# Fitting a nanobody to a bacterial MORN repeat variant

The target is a bacterial MORN repeat variant: MLEKKEYANGQKVYELEDNVLTYFYEDATVKAKGPFVEDKMEGEWVFYRKTGDLWQVGHFKDNQKHGRWLRYSRDGEVEYDEHFENGKLLKKK

The starting nanobody, numbered sequentially along its chain, is: QLQLVESGGGLVQAGGSMRLSCAASRNIDIEEVGWHRQAPGKQRELVAKIFFLIIEYADSVKGRFTISRDNTKNTVYLQMNSLKVEDTAVYYCAAYDMETDQTYWGQGTQVTVSS

Backbone model:
């Protein structure tokens, strides 16, 4: 269960609305966002750098990494590309 | 800038327990934070990592070490149980700071396990 939390400037640290959990930076830009259902991370989650560019896209199932997890450089190139199943890293070539 | 301050190291007898703390200067609720260690003459290695609600351990410490986070104190802990002489190392806290796109390291704390 998530309790309300704010930065010193009054900005929400996170917001849960309609089963979508969004985390923010202090300037209200989106830090991370994805489904949060029955107190669990589910589905596709997107993570952003402070500068607004995409850092990581991954999937959760029951609070565990599941499916593909991609991390991007500041140039938009893939730096990390792994696949998980029920929290377990699956080796790729 | 994200600042990390480690504490809790020292001398402990094999089989004993010790808890390390890493206090962050701001919110780290979903940041990737990890404990690393470096024994003399060896490369620094990951020991345990917490990312959001996900925890990973190196095989050598599974079942003996526990990483945890207290978000009310912006602090990450490493509880080390059943310590072995092989666990002797300088332990470092590291966090990837999404705000500055950089990894920050603490000063390190010596853990020495005597037989």
């Amino acid at each position: 269960m998530l309790e309300k939390k704010e930065y010193a400037n009054g900005q929400k640290v996170y917001e849960l609305e309609d089963n979508v959990l969004t985390y923010f930076y202090e300037d209200a830009t989106v830090k991370a966002k994805g489904p949060f259902v029955e107190d669990k991370m589910e589905g596709e989650w997107v993570f952003y750098r402070k500068t607004g560019d995409l850092w990581q896209v991954g999937h959760f199932k029951d609070n565990q990494k599941h499916g593909r997890w991609l991390r991007y450089s500041r140039d938009g190139e893939v730096e990390y590309d792994e696949h998980f199943e029920n929290g377990k890293l699956l080796k790729k070539k | 800038q994200l600042q990390l301050v480690e504490s809790g190291g020292g001398l402990v007898q094999a089989g004993g327990s010790m808890r390390l703390s890493c206090a962050a200067s701001r919110n780290i609720d979903i940041e990737e934070v990890g404990w690393h260690r470096q024994a003399p003459g060896k490369q620094r290695e990951l020991v345990a990592k917490i990312f959001f609600l996900i925890i990973e351990y190196a095989d050598s410490v599974k079942g003996r070490f526990t990483i945890s986070r207290d978000n009310t104190k912006n602090t990450v802990y490493l509880q080390m149980n059943s310590l072995k002489v092989e666990d002797t190392a300088v332990y470092y806290c590291a966090a990837y700071d999404m705000e500055t796109d950089q990894t920050y390291w603490g000063q390190g704390t010596q853990v020495t396990v005597s037989s």

All structures and binding outcomes here come from calculation, and none has been measured.

## The CDR2 loop and its surroundings

Problem: Binder Phe51, in CDR2, rests against target Phe47, Trp55, Lys65 and Trp69. What does Phe51Ser do?

Solution: Computed binding goes down, and the starting design remains the incumbent, the best so far. The mutant cannot be placed reliably, but serine is probably too small and polar for this aromatic patch.

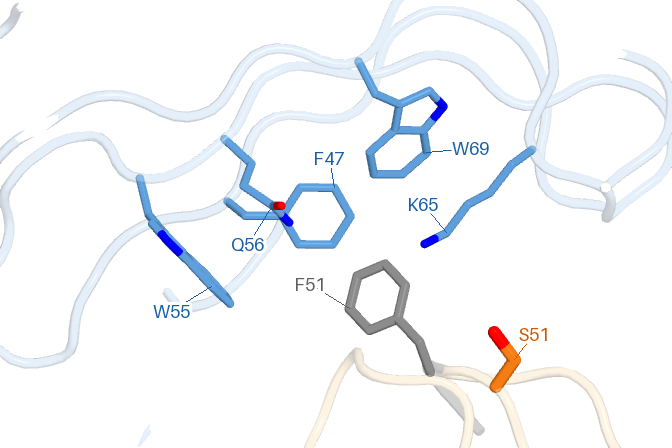
Phe51Ser is shown with the old side chain in gray, the new one in orange, and target Phe47, Trp55, Lys65 and Trp69 in blue. The close-ups each come from a single predicted structure, whose polar contacts are dashed; the text follows the consensus of the predictions, so the two can differ.

Problem: Binder Asn27, in CDR1, grazes target Lys5, Tyr7, Val13 and Lys31, while Leu53 in CDR2 leans on target Met41. How do Asn27Glu and Leu53Tyr fare together?

Solution: Predicted binding is about level, so neither is kept. Glu27 meets target Val13, hydrogen-bonds to Tyr7 and forms a salt bridge with Lys31, while binder Tyr53 touches target Met41 and Asn63. Losing the salt bridge from binder Asp101 to target Arg49 may offset these gains.

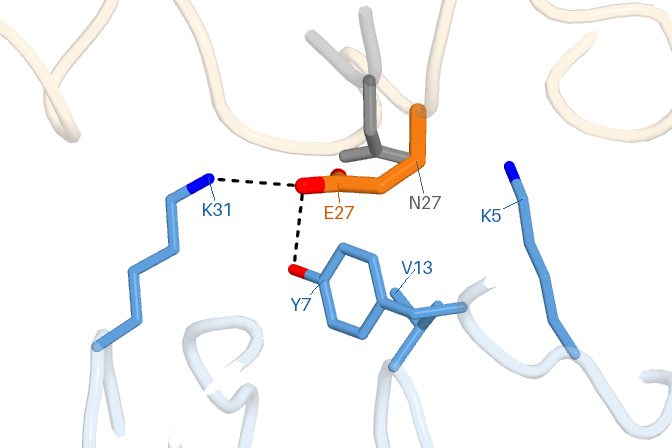
Asn27Glu appears with target Lys5, Tyr7, Val13 and Lys31.

Problem: What if binder Leu53, lying against target Met41, undergoes the single replacement Leu53Phe?

Solution: The calculation is roughly indifferent, and leucine stays. The ring touches the same methionine, suggesting that extra bulk fits but adds little.

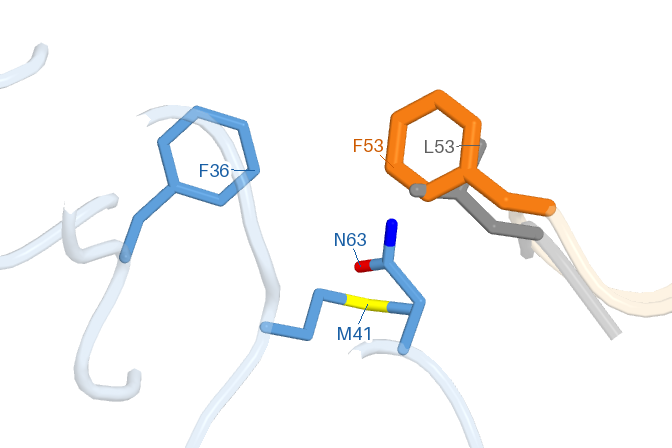
Leu53Phe is drawn beside target Phe36, Met41 and Asn63.

## The surface around target Trp55 and Met41

Problem: Binder Glu56, in CDR2, has no lasting partner, and Met98, in CDR3, touches target Tyr25, Lys31 and Trp55. What comes of Glu56Tyr with Met98Lys?

Solution: Computed binding goes up, making this mutant the incumbent. Lys98 lies against target Trp55 and Arg49 and hydrogen-bonds to the latter through its own backbone, while binder Tyr56 finds no stable contact. Binder Phe52 and Leu53 also pick up target Ala32 and Tyr23, respectively. A better-seated CDR3 is plausible, though neither replacement is tested alone.

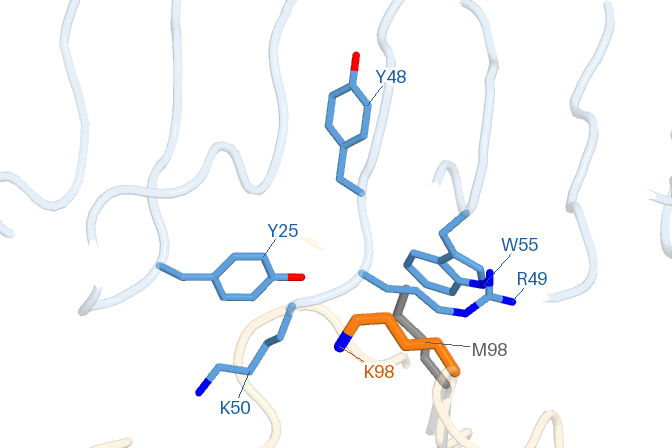
Met98Lys is shown near target Tyr25, Arg49 and Trp55, with the old binder overlaid on the new pose.

Problem: Binder Leu53 now touches target Tyr23 and Met41. How does Leu53Ser compare?

Solution: It is predicted to impair binding and is dropped. Serine only brushes Met41, and binder Phe52 loses target Ala32. This spot seems to need more nonpolar surface than serine offers.

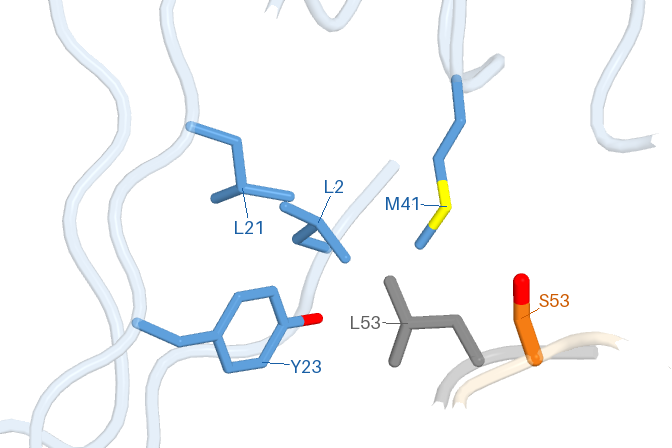
Leu53Ser appears with target Leu2, Leu21, Tyr23 and Met41.

Problem: In CDR3, Tyr96 sits against target Trp55 and Arg71, and binder Lys98 engages target Arg49 and Trp55. What follows from Tyr96Gln plus Lys98Phe?

Solution: Computed binding goes down sharply, and the incumbent stands. The binder shifts position, with Gln96 holding nothing steadily and Phe98 meeting target Trp55 and Gln56. Target Arg49 loses its bonds to binder residues 98 and 101. Either the missing tyrosine ring or the disturbed polar contacts could be responsible.

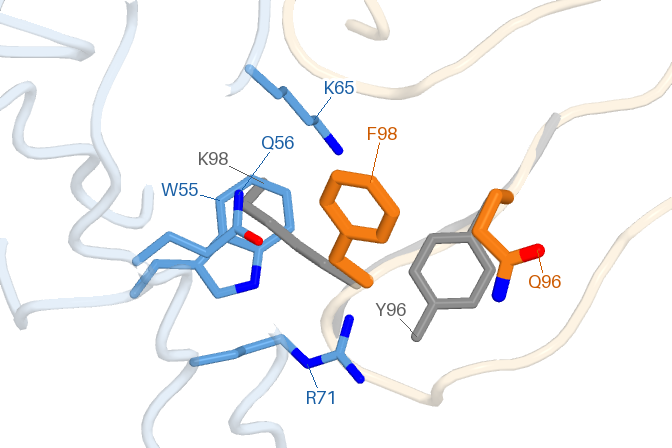
Lys98Phe and Tyr96Gln are shown with target Trp55, Gln56 and Arg71, the old binder superimposed on the new pose.

Problem: Binder Phe52 nestles among target Tyr23, Ala32, Met41, Trp45 and Phe47, while binder Tyr96 meets target Trp55 and Arg71. What happens with Phe52Trp and Tyr96Trp?

Solution: The pair is strongly disfavored by the calculation and discarded. No dependable bound structure emerges. Tryptophan may be too bulky at one or both sites, but there are no contacts to confirm that.

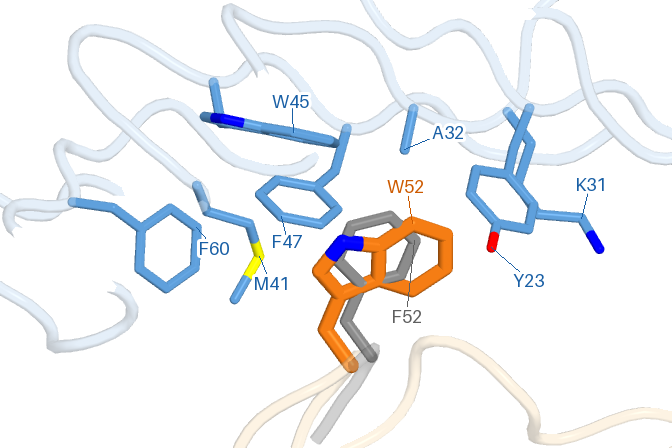
Phe52Trp is drawn among target Tyr23, Ala32, Met41, Trp45 and Phe47.

## Target Phe60, Asn63 and the interface rim

Problem: Binder Ile54, in CDR2, contacts target Met41 and Phe60. What is the effect of Ile54Ser?

Solution: It is predicted to improve binding and joins the incumbent. Serine keeps target Phe60 and hydrogen-bonds to the backbone of Asn63. Binder Phe51 and Tyr56 reach target Phe60 and Gly87, respectively, and the backbone of binder Ile55 bonds to target Gln64. A small polar residue apparently lets the whole loop settle closer.

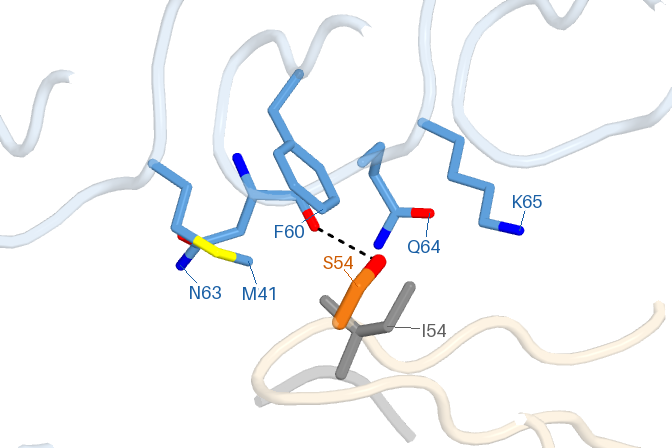
Ile54Ser appears with target Met41, Phe60, Asn63 and Gln64.

Problem: Binder Leu53 still rests on target Met41. Does the isomeric replacement Leu53Ile matter?

Solution: Computed binding goes down, so leucine remains. Isoleucine touches target Met41, Phe60 and Asn63, but neighboring contacts rearrange: binder Glu32 loses a salt bridge to target Lys65, and binder Phe51 loses target Phe60. Branching nearer the backbone may seat the loop differently.

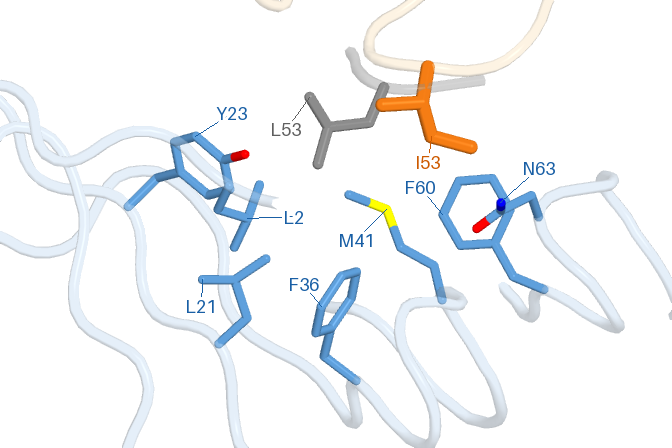
Leu53Ile is shown beside target Phe36, Met41, Phe60 and Asn63.

Problem: Binder Leu53 touches target Met41, and Glu99 in CDR3 forms a salt bridge with target Arg74. Where do Leu53Ser and Glu99Asp lead?

Solution: The calculation disfavors this mutant, and it is set aside. Ser53 and Asp99 hydrogen-bond to the target backbone at Asn63 and Lys50, respectively, but the salt bridge gives way to a backbone hydrogen bond. Since serine alone was disfavored at 53, losing leucine could be explanation enough.

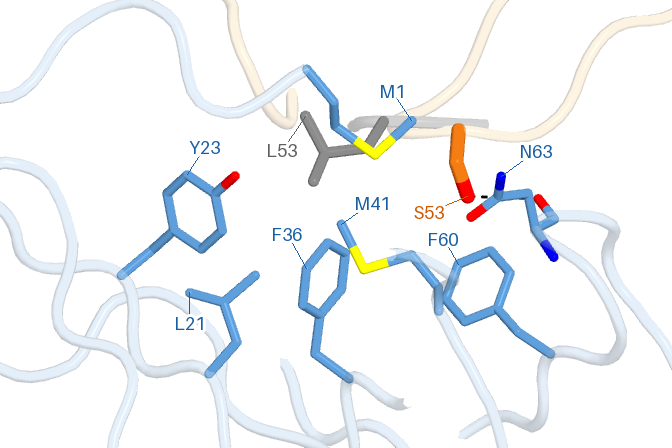
Leu53Ser is drawn with target Met1, Met41 and Asn63.

Problem: Binder Asn27 now just skims target Lys50. What does Asn27Ser change?

Solution: Computed binding hardly moves, and the incumbent is retained. Serine skims the same lysine, so this position probably contributes little.

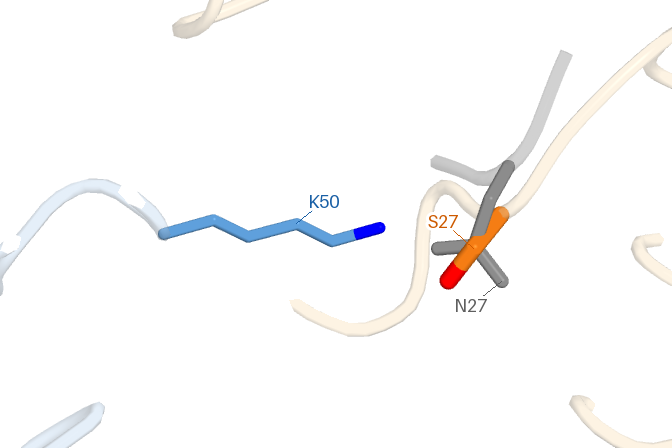
Asn27Ser appears next to target Lys50.

Problem: Binder Leu53 contacts target Met41, and binder Tyr56 lies over target Gly87 and Lys88. How does Leu53Gly with Tyr56Asp fare?

Solution: Together they are predicted to impair binding, and neither is kept. Gly53 scarcely reaches the target, Asp56 has no consistent partner, and binder Ser54 loses target Phe60 and Asn63. Removing both large side chains likely loosens CDR2.

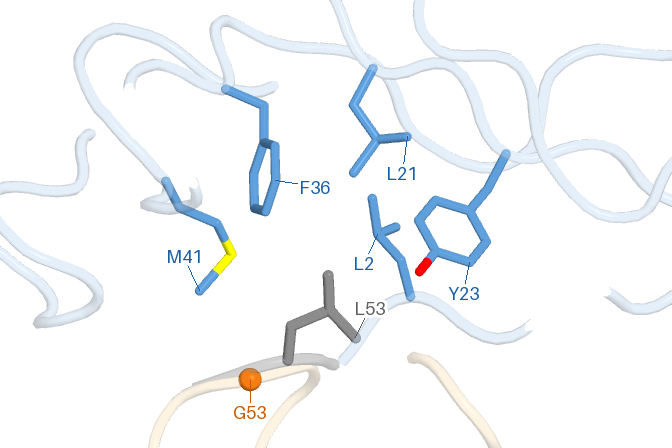
Leu53Gly is shown with target Tyr23, Phe36 and Met41.

Problem: Binder Ile55 hydrogen-bonds through its backbone to target Gln64. What about Ile55Thr?

Solution: Predicted binding is essentially unchanged, and isoleucine stays. Threonine makes the same bond, as expected of a contact that does not use the side chain.

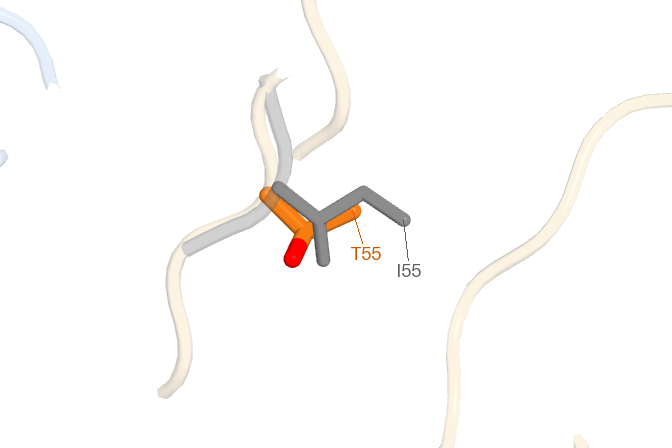
Ile55Thr is shown with no target residue near enough to draw.

## The charged flanks and the aromatic center

Problem: Binder Ile30, in CDR1, touches target Lys31 and Trp55, while binder Lys98 engages target Arg49 and Trp55. What do Ile30Asp and Lys98Arg do?

Solution: Computed binding goes up, and both enter the incumbent. Asp30 meets target Tyr23 and takes over from binder Asp29 in a salt bridge with target Lys31. Arg98 keeps lysine's contacts and adds hydrogen bonds to target Tyr25 and the Tyr48 backbone. Binder Glu32 also pairs with target Arg71. Charge matching and arginine's broad array of donors may both help, but their shares cannot be separated.

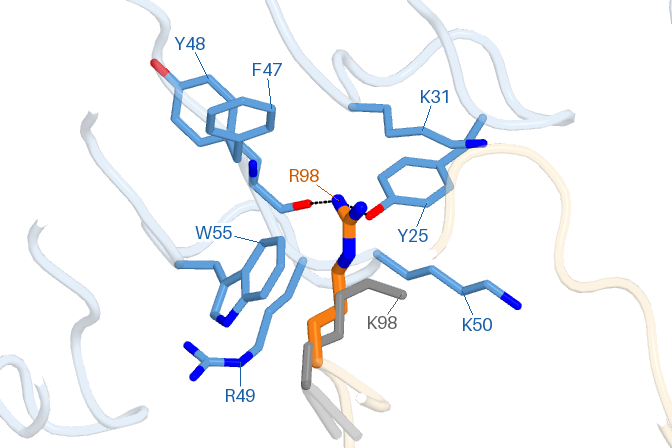
Lys98Arg appears among target Tyr25, Tyr48, Arg49 and Trp55.

Problem: Binder Asp30 engages target Tyr23 and Lys31, and binder Leu53 now touches target Phe36 and Met41. What results from Asp30Ile with Leu53Gly?

Solution: Computed binding goes down steeply, leaving the incumbent in place. Ile30 makes no lasting contact, and Gly53 only grazes target Met41 and Asn63. Binder Asp29 regains target Lys31, which apparently cannot make up for the losses in both loops.

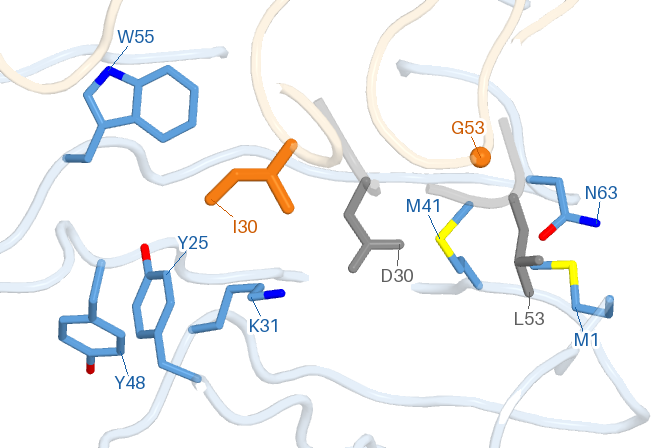
Leu53Gly and Asp30Ile are drawn with target Lys31, Met41 and Asn63.

Problem: Binder Glu99 lies along target Arg49 and Lys50, bonds to the Lys50 backbone, and holds Arg74 by a salt bridge and a backbone hydrogen bond. How does Glu99Arg compare?

Solution: It is disfavored by the calculation, so glutamate stays. Of those contacts, arginine keeps only the backbone bond to Arg74. A positive side chain probably suits this basic patch poorly.

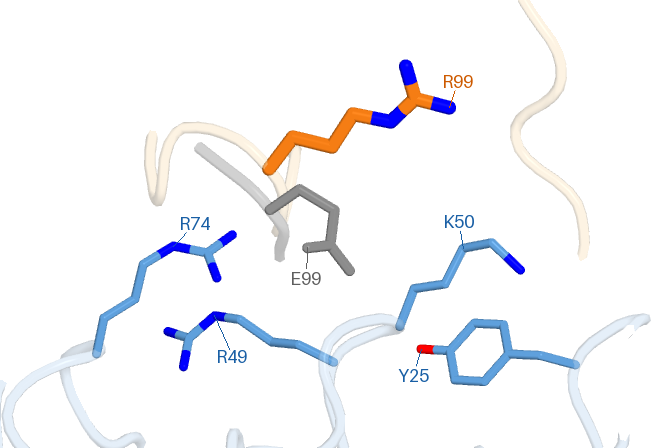
Glu99Arg is shown near target Arg49, Lys50 and Arg74.

Problem: Binder Phe51 is surrounded by target Phe47, Trp55, Phe60, Lys65 and Trp69. What does Phe51Met bring?

Solution: The replacement is predicted to impair binding and is not adopted. Methionine reaches only target Phe47 and Trp69. Taken with the earlier serine, this suggests that the patch needs a broad ring as well as hydrophobicity.

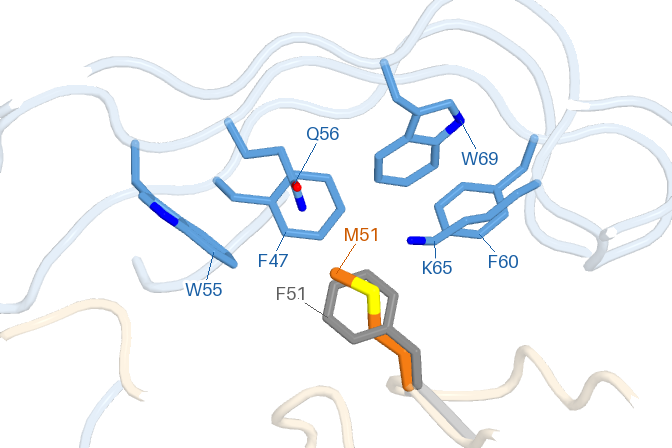
Phe51Met appears among target Phe47, Trp55, Phe60 and Trp69.

Problem: Binder Ser54 touches target Phe60 and bonds to the Asn63 backbone, while binder Tyr96 rests on target Trp55 and Arg71. What happens with Ser54Leu and Tyr96Gln?

Solution: The calculation heavily disfavors the pair, and the incumbent holds. The mutant's placement is too uncertain to read contacts from. Both replacements are suspects: leucine restores bulk at 54, and every mutant lacking Tyr96 has fared badly.

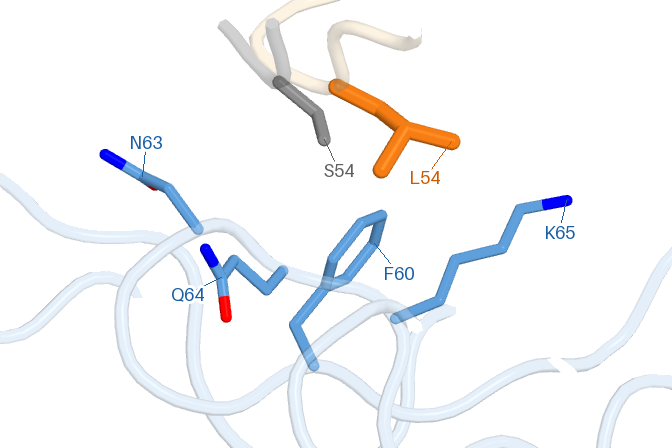
Ser54Leu is drawn beside target Phe60, Asn63, Gln64 and Lys65.

Problem: Binder Leu53 meets target Phe36 and Met41, and binder Tyr56 covers target Gly87 and Lys88. What is the result of Leu53Ile plus Tyr56Trp?

Solution: Computed binding stays about even, and neither is carried forward. Both retain their partners, and Ile53 adds target Asn63, while binder Lys49 comes near the like-charged target Lys65. Isoleucine alone was disfavored earlier, so tryptophan or the changed incumbent may compensate; the contacts do not settle which.

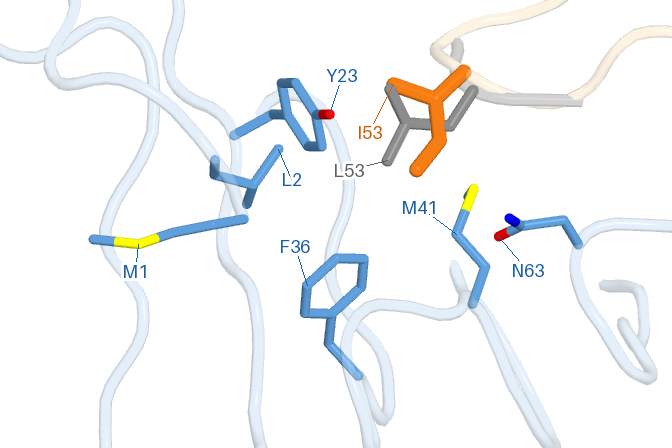
Leu53Ile appears with target Phe36, Met41 and Asn63.

## The interface as a whole

The best design carries Ile30Asp, Ile54Ser, Glu56Tyr and Met98Arg, the last by way of lysine. Its computed binding is far better than that of the start, and its interface is predicted with confidence.

Its sequence is: QLQLVESGGGLVQAGGSMRLSCAASRNIDDEEVGWHRQAPGKQRELVAKIFFLSIYYADSVKGRFTISRDNTKNTVYLQMNSLKVEDTAVYYCAAYDRETDQTYWGQGTQVTVSS

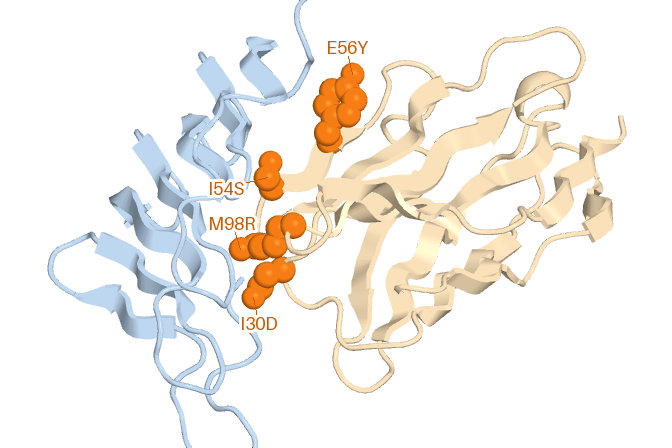
The whole complex shows the target in pale blue and the binder in pale orange, with side chains that differ from the start as orange spheres.

The predictions favor a binder with an aromatic center. Binder Phe51 covers the target patch around Phe47, Trp55 and Trp69, where serine and methionine both fall short. Binder Phe52 and Tyr96 also look worth keeping, though they were changed only in double mutants. Position 53 prefers a sizeable hydrophobic side chain against target Met41, such as leucine or phenylalanine, whereas 54 prefers a small serine that can bond to the target backbone. Positions 27 and 55 appear tolerant.

Around that center, the favored design sets acidic residues against the target's basic ones: Asp30 against Lys31, Glu32 against Lys65 and Arg71, Glu99 against Arg74, and Asp101 against Arg49. It also has a hydrogen-bonding arginine at 98 and an aromatic ring at 56, although these, like Asp30, arrived alongside another replacement.

The calculations argue against removing the ring at 51, shrinking 53 to serine or glycine, putting a positive charge at 99, or enlarging 52 and 96 to tryptophan together.